# Fitting a nanobody to a bacterial cupin domain

This site poses a mixed chemical problem: exposed strand backbone, hydrophobic side chains and charged groups lie close together, and a binder has to make up for the water it displaces from each. The target is a bacterial cupin type-1 domain-containing protein, and the binder is a 121-residue nanobody.

Target sequence: MQKIILPFLAFVVALAFANKPSVQTQNAPPASPHLPRGTATDVSGAEIQSLVQKTAADRVSDQAIRVVSINGEYNVGLGVVHRAKTSGAQAGGGIEHSRITEIYHVIEGNATLVTGGSMDNTSEFPADHPVVAVLNGPSTRGGPLQNGVSRKIGPGDVVIIPPNTPHWFSEISSDQIVYLVVRVDPHKVLPAGYMPK

Starting binder: EVQLVESGGGLVQAGGSLRLSCAASGFIFSKIFMDWYRQAPGKQRVVVASIEEKGTTEYSNSVKGRFTISRDNAKNTVYLQMNSLKPEDTAVYYCAAVDFNPKRLLLQLYWGQGTQVTVSS

Folding the sequences together gives this model.
Amino acid sequence: MQKIILPFLAFVVALAFANKPSVQTQNAPPASPHLPRGTATDVSGAEIQSLVQKTAADRVSDQAIRVVSINGEYNVGLGVVHRAKTSGAQAGGGIEHSRITEIYHVIEGNATLVTGGSMDNTSEFPADHPVVAVLNGPSTRGGPLQNGVSRKIGPGDVVIIPPNTPHWFSEISSDQIVYLVVRVDPHKVLPAGYMPK
Amino acid sequence: EVQLVESGGGLVQAGGSLRLSCAASGFIFSKIFMDWYRQAPGKQRVVVASIEEKGTTEYSNSVKGRFTISRDNAKNTVYLQMNSLKPEDTAVYYCAAVDFNPKRLLLQLYWGQGTQVTVSS
């Protein structure tokens, strides 16, 4: 009769963790409540390839795929960007975002990415511009970066671009570059819950 | 088919004026953002003026007060009025369209072929 105590102990511990409200801490058990168990959001490589294949190869395309709300506290956006080869005169200017961290993961192609420094001849995007309202949050564009740090990037490479960090592609040397962009959105400026319709 | 065709470039004396036009086709013109970019010799292409679908404008600091972007939705045309021209305004000027598909949240950039502006000192 007394040999059943162990199963009840394990059951009680599991219920205690299941009933806690969502609280953002991972520091030390048992001093902190666990966040609720989440559900993963899957995006297949096939879906990403299909989205890229439905864009024109001879231009820049920036496409949101998901904007995932993390317990209503912040968002994580996923997008895919492709940029056509530049031949000198067609390289664009720089951009920066004041609210969003971007994480690039290169799928295909090669380019030179410049980050940091400053831009001249800047202008802010209007609040209702798709760059602001949907893709990147509040943003400023300008001329080529002055005193930035250059690096070549290619398939498999990852770059983390903090807020207020100017960035641009000074050269796209392959036929195109394709990269995933993860957008860390602590200020909830992206359209939470977005998925393709 | 989407097309952007610039016109109105040419040679002008410093202090003079030019008006550039960009005819757009293949868009729902009233729903696109239009930009003017310029590329000076040996430099990268940079934005100088933008106009949103509702008519709100933005300018780079180098052209504020001298350039005016406008749109005529009935003619599917964007204009750049350039006054008080300086030699440093010498560049190829490009019209660009930002096409946004709200169902896909897809932004695509389109470019014209460019028109040369030369400002003599």

Every structure and binding effect here is computed, not measured. Numbering runs sequentially along each chain and follows no antibody scheme. Each round modifies the working design, meaning the best so far, and only improvements carry forward.

## CDR1, CDR2 and the loop around target Asp128

The short version for round 1, Glu52→Thr: likely much better binding. In CDR2, glutamate holds a negative charge near target Asp128, whereas neutral threonine rests against target Pro126 and Asp128. Relief of repulsion is a plausible reason, and Thr52 is kept.

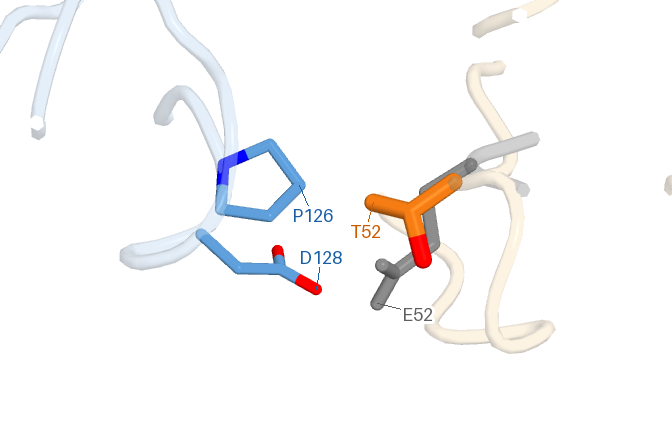
Glu52→Thr beside target Pro126 and Asp128, with the old side chain gray, the new one orange and target residues blue. Each close-up shows one of several predicted models, with close polar atoms joined by dashes; the description keeps to bonds found in a majority of the models.

Applied together in round 2, Phe33→His and Thr56→Ser are predicted to benefit binding. His33 preserves the ring contact with target His129 and Pro130, while Ser56 trades contact with target Pro126 for a hydrogen bond to Asp128. More polar partners may suit this loop, though neither replacement is isolated. Both carry forward.

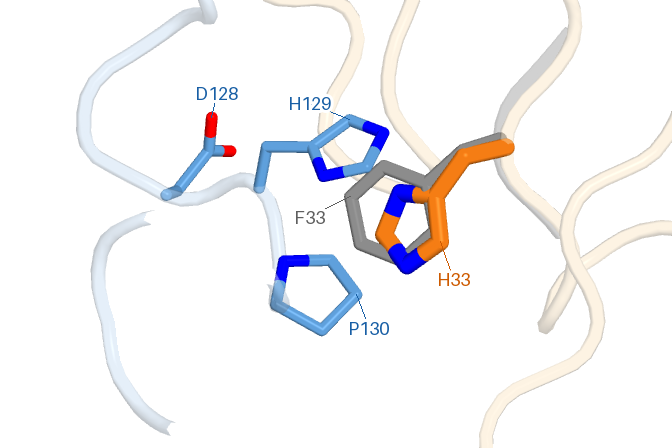
Phe33→His with target Asp128, His129 and Pro130.

## CDR3 along the target strand

Round 3 pairs Gln108→His with Leu109→Glu, and the predicted consequence for complex formation is essentially none. His108 still lies against target Arg59, adding contact with Ser61 and a hydrogen bond to the Ala56 backbone. Glu109 retains the backbone pairing with target Val60. Neither is kept.

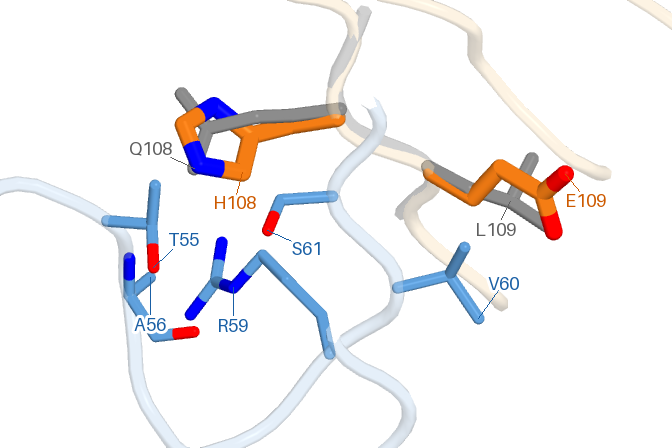
Gln108→His and Leu109→Glu near target Ala56, Arg59, Val60 and Ser61.

For Leu109→Glu alone, in round 4, the modelled strength of binding persists. The hydrogen bond to target Val60 uses only main-chain atoms, which may explain why a charged side chain is tolerated. Leu109 stays.

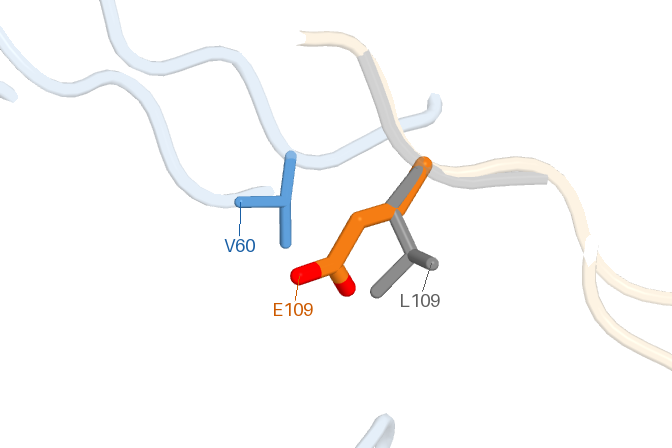
Leu109→Glu beside target Val60.

## The middle of CDR3 and the CDR2 flank

With Glu58→Gln and Leu107→His, the round 5 binder should bind far less avidly than the working design. Gln58 removes a like charge near target Glu124. His107 keeps its backbone bond to target Asp62 and contact with Leu135, but loses Pro130. A polar ring may fit poorly among these hydrophobic neighbours.

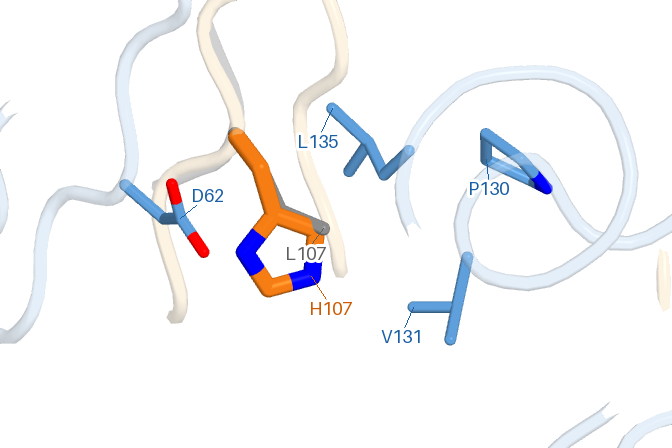
Leu107→His among target Asp62, Pro130, Val131 and Leu135.

Round 6 assesses Tyr59→Asn with Phe100→Val, and predicted binding is far weaker than the working design's. Phe100 covers target Pro130 and Val134, while the smaller valine only grazes Pro130. Asn59 also loses a backbone hydrogen bond to target Ser123, so either could contribute.

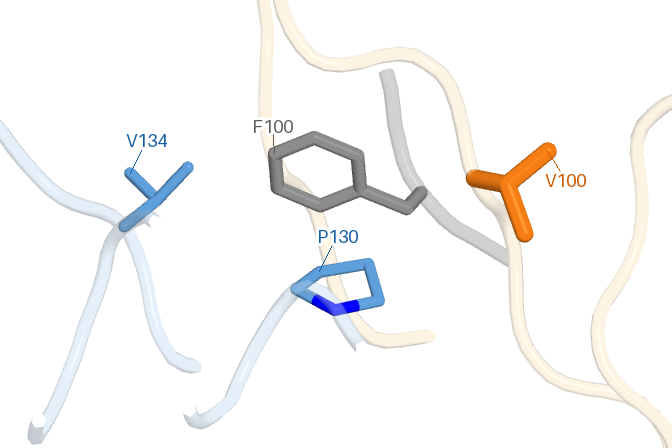
Phe100→Val facing target Pro130 and Val134.

The short version for round 7, Val98→Thr, Phe100→Met and Leu106→Arg: likely worse binding. All three keep their target partners: His129 for Thr98, Gln63 for Arg106, and Pro130 and Val134 for Met100, which also reaches Leu135. Flexible methionine may substitute imperfectly for a flat ring, but nearby packing against target Ala64 and Val60 is lost too.

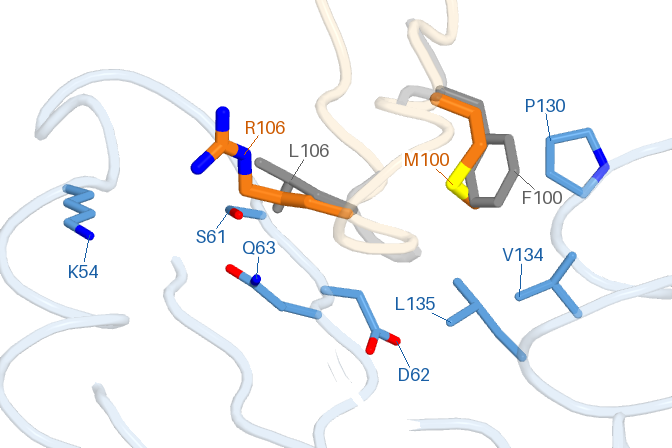
Phe100→Met and Leu106→Arg with target Gln63, Pro130, Val134 and Leu135.

Applied in round 8, Leu105→Phe and Leu106→Tyr are predicted to be strongly detrimental to binding. Phe105 adds target Pro191 to leucine's partners Ala64, Val134 and Tyr194, and Tyr106 extends from target Gln63 to Thr55 and Ser61. The bulk may shift the loop, since binder Leu109 loses its packing against target Val60.

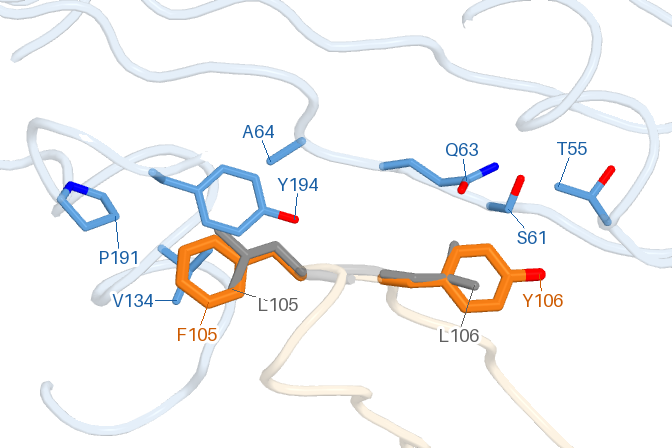
Leu105→Phe and Leu106→Tyr amid target Thr55, Gln63, Ala64, Pro191 and Tyr194.

Round 9 makes Leu105→Val alone, and the computed consequence for complex formation is a large loss. Valine keeps leucine's partners and adds target Leu135, yet binder Tyr110 loses its hydrogen bond to target Arg59. A shorter side chain that branches next to the backbone may seat CDR3 less well.

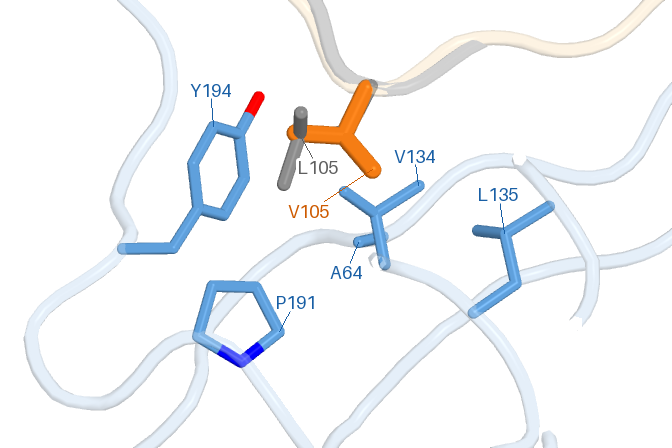
Leu105→Val surrounded by target Ala64, Val134, Leu135 and Tyr194.

For round 10's Glu53→Ser, Val98→Thr and Arg104→Thr, the predicted strength of binding grows. Position 53 has no consistent target contact either way, and Thr98 stays against target His129. Thr104 bonds to target Gln63 through its backbone, in place of arginine's side-chain bond, and binder Leu105 gains a backbone bond there too. Closer main-chain pairing may help, though the credit cannot be divided. All three carry forward.

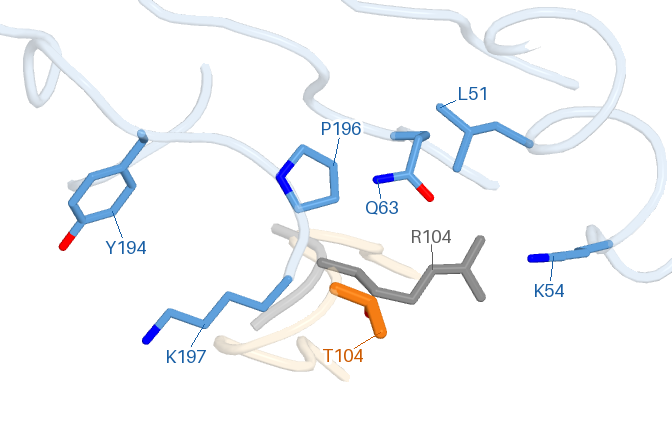
Arg104→Thr near target Gln63, Tyr194, Pro196 and Lys197.

## Around target Arg141, His129 and Pro130

With Asp35→Tyr and Tyr59→Ser, the round 11 binder should bind far less avidly than the working design. Tyr35 touches target Arg141 and hydrogen-bonds to His129, but gives up aspartate's salt bridge to that arginine. Ser59 loses the bond to target Ser123. Crowding by the new ring may compound these losses.

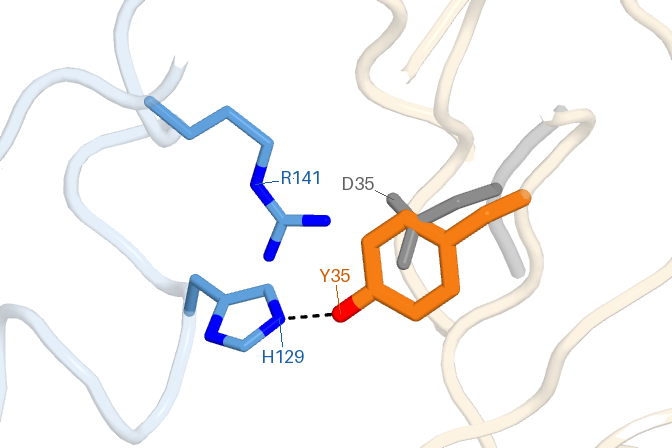
Asp35→Tyr with target His129 and Arg141.

Round 12 assesses Thr52→Val with Leu109→Trp, and modelled binding is weaker than the working design's. Thr52 by now hydrogen-bonds to target Asp128, and valine matches its shape without the hydroxyl. That may be the cost, although Trp109 also adds bulk against target Val60, Phe125 and Val131.

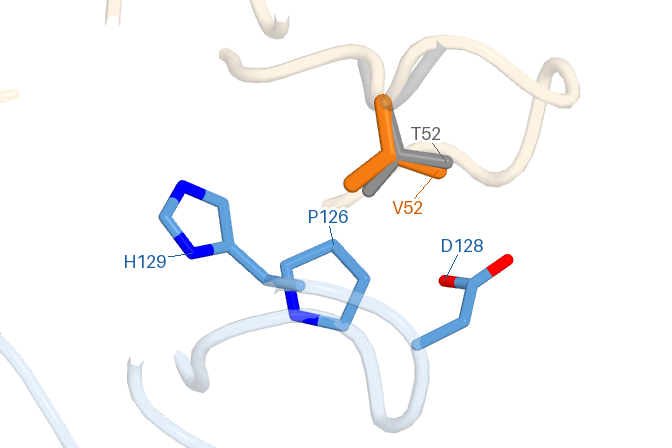
Thr52→Val beside target Pro126, Asp128 and His129.

The short version for round 13, Phe100→Leu and Leu105→Ile: likely much worse binding. Leu100 still meets target Pro130 and Val134. Ile105 gains target Val134 but loses Met195, Pro196 and the bond to Gln63. Like valine, it branches next to the backbone, which suggests a shared shape problem.

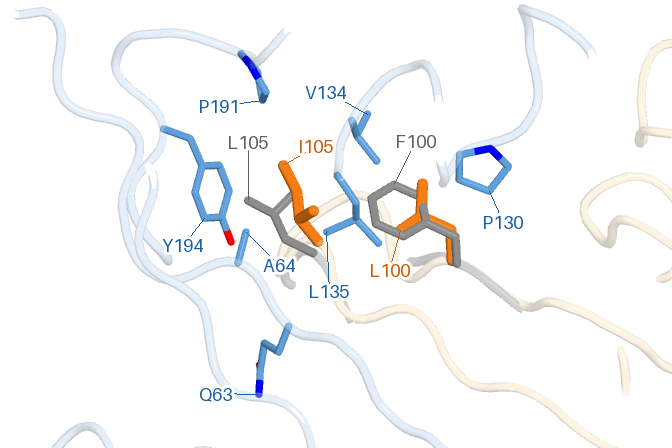
Leu105→Ile and Phe100→Leu with target Gln63, Ala64, Pro130, Val134 and Tyr194.

Applied in round 14, His33→Val, Asp35→Gln and Glu58→Tyr are predicted to harm binding severely. Val33 retains target His129 and Pro130, but Gln35 forfeits the salt bridge. Tyr58 moves from target Glu124 and Pro126 to Ser123 and Arg141, and binder Tyr37 loses its hydrogen bond to that arginine. Disruption of this polar network is a plausible cause.

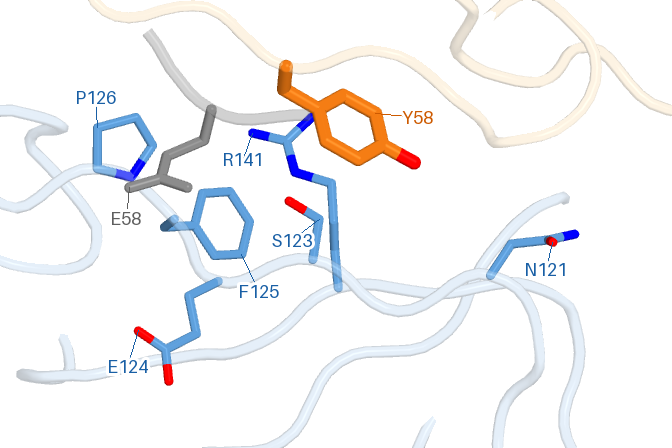
Glu58→Tyr among target Ser123, Glu124, Pro126 and Arg141.

## Target Leu135, the Glu124 loop and their surroundings

Round 15 isolates Leu107→Phe, and the expected consequence for complex formation is a loss. The ring keeps target Asp62 and Leu135 but swaps Pro130 for Val131. Binder Lys103 and Leu105 lose backbone bonds to target Lys197 and Gln63, respectively, suggesting that the larger residue displaces its neighbours.

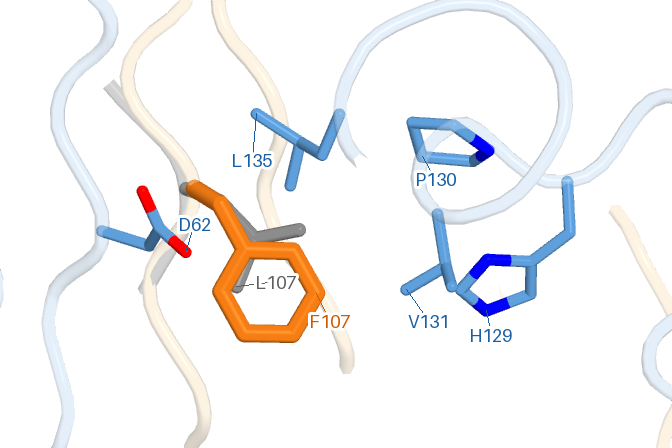
Leu107→Phe near target Asp62, Pro130, Val131 and Leu135.

For Glu58→Asp with Tyr59→Ala, in round 16, predicted binding strength holds about steady. Ala59 loses the bond to target Ser123, but the shorter Asp58 hydrogen-bonds to that serine and to the target Glu124 backbone, and no longer has the close like-charge contact. The effects may cancel. Neither is kept.

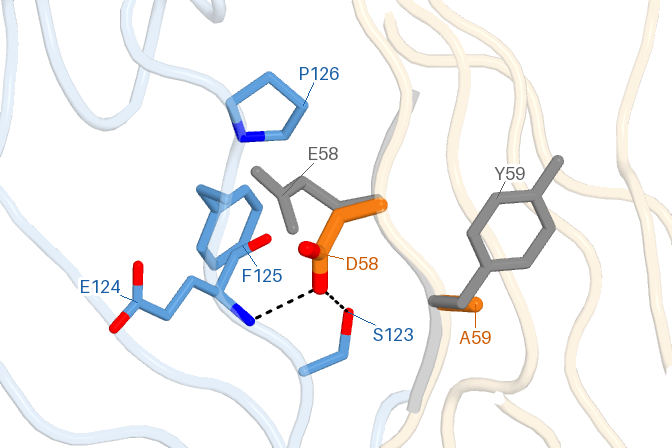
Glu58→Asp and Tyr59→Ala along target Ser123, Glu124, Phe125 and Pro126.

With Glu58→Thr, Phe100→Ile and Leu107→Asn, the round 17 binder should bind far less avidly than the working design. Thr58 gains a bond to the target Glu124 backbone, but Ile100 loses target Val134, and Asn107 leaves target Asp62, Pro130 and Leu135. Losing both hydrophobic cover and strand pairing probably dominates.

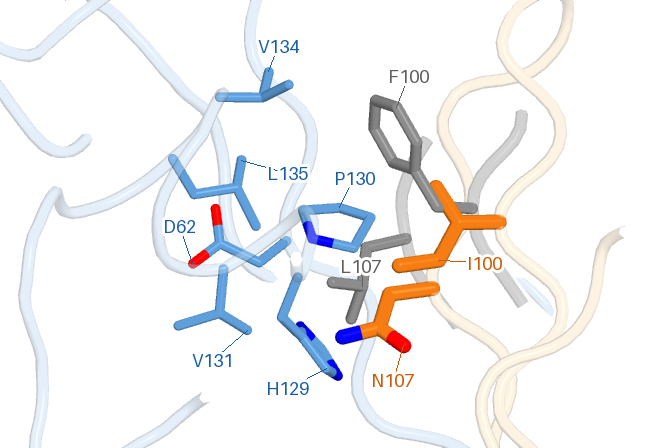
Leu107→Asn and Phe100→Ile with target Asp62, Pro130, Val134 and Leu135.

Round 18 assesses Asp35→Ala, Thr98→His and Leu105→Gln, and predicted binding is on par with the working design's. The salt bridge disappears, while His98 adds a hydrogen bond to target His129. Gln105 keeps target Ala64 and Tyr194 and gains Val134, but loses Gln63, Met195 and Pro196. His98 may compensate, though the contacts do not fully explain this tolerance. None is kept.

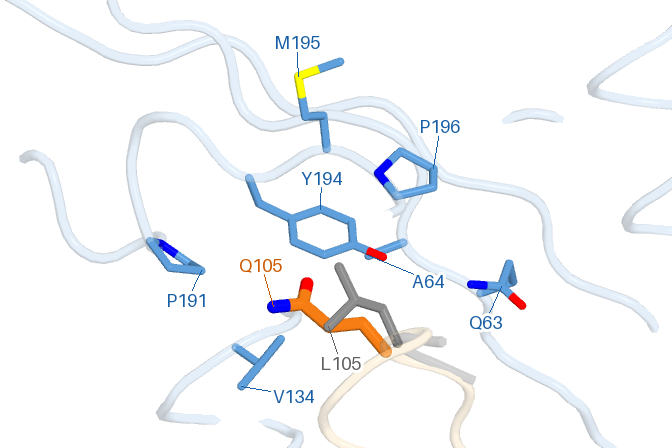
Leu105→Gln among target Gln63, Ala64, Val134, Tyr194, Met195 and Pro196.

## The whole interface

The best design overall comes from round 10. It carries Phe33→His, Glu52→Thr, Glu53→Ser, Thr56→Ser, Val98→Thr and Arg104→Thr, and is predicted to bind far better than the start, with a confidently modelled interface.

Final binder: EVQLVESGGGLVQAGGSLRLSCAASGFIFSKIHMDWYRQAPGKQRVVVASITSKGSTEYSNSVKGRFTISRDNAKNTVYLQMNSLKPEDTAVYYCAATDFNPKTLLLQLYWGQGTQVTVSS

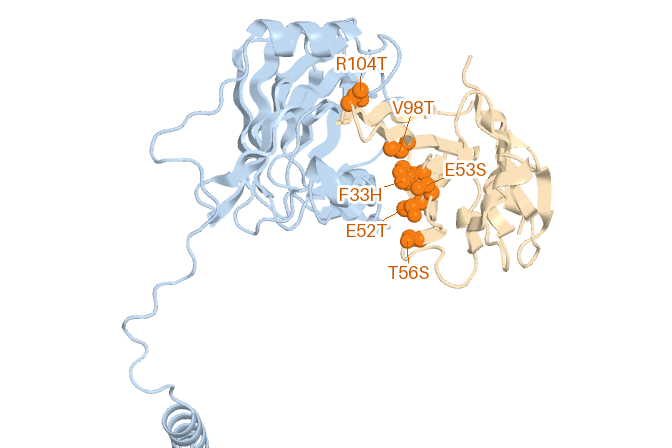
The final complex, with the target pale blue, the binder pale orange and side chains that differ from the start as orange spheres.

The predictions favor a CDR3 whose backbone pairs with the target strand from Val60 to Ala64, with Phe100 and Leu107 covering the hydrophobic patch at target Pro130, Val134 and Leu135. Every variant that replaces either residue fares worse, though position 100 is never changed alone. At binder position 107 they disfavor rings and polar groups. At 105 they favor leucine over aromatic or beta-branched side chains, and glutamine's tolerance in one combination suggests that shape matters more than hydrophobicity. Position 109 accepts leucine or glutamate.

Opposite target Asp128, the predictions favor small hydroxyl side chains at binder positions 52 and 56, and no negative charge at 52. Near target Arg141 they favor binder Asp35, supported by Tyr37 and Ser50. The salt bridge is dispensable in one alanine variant, but both variants with a larger residue at 35 fare much worse. Throughout, they give no reason to add bulk merely to reach more of the target.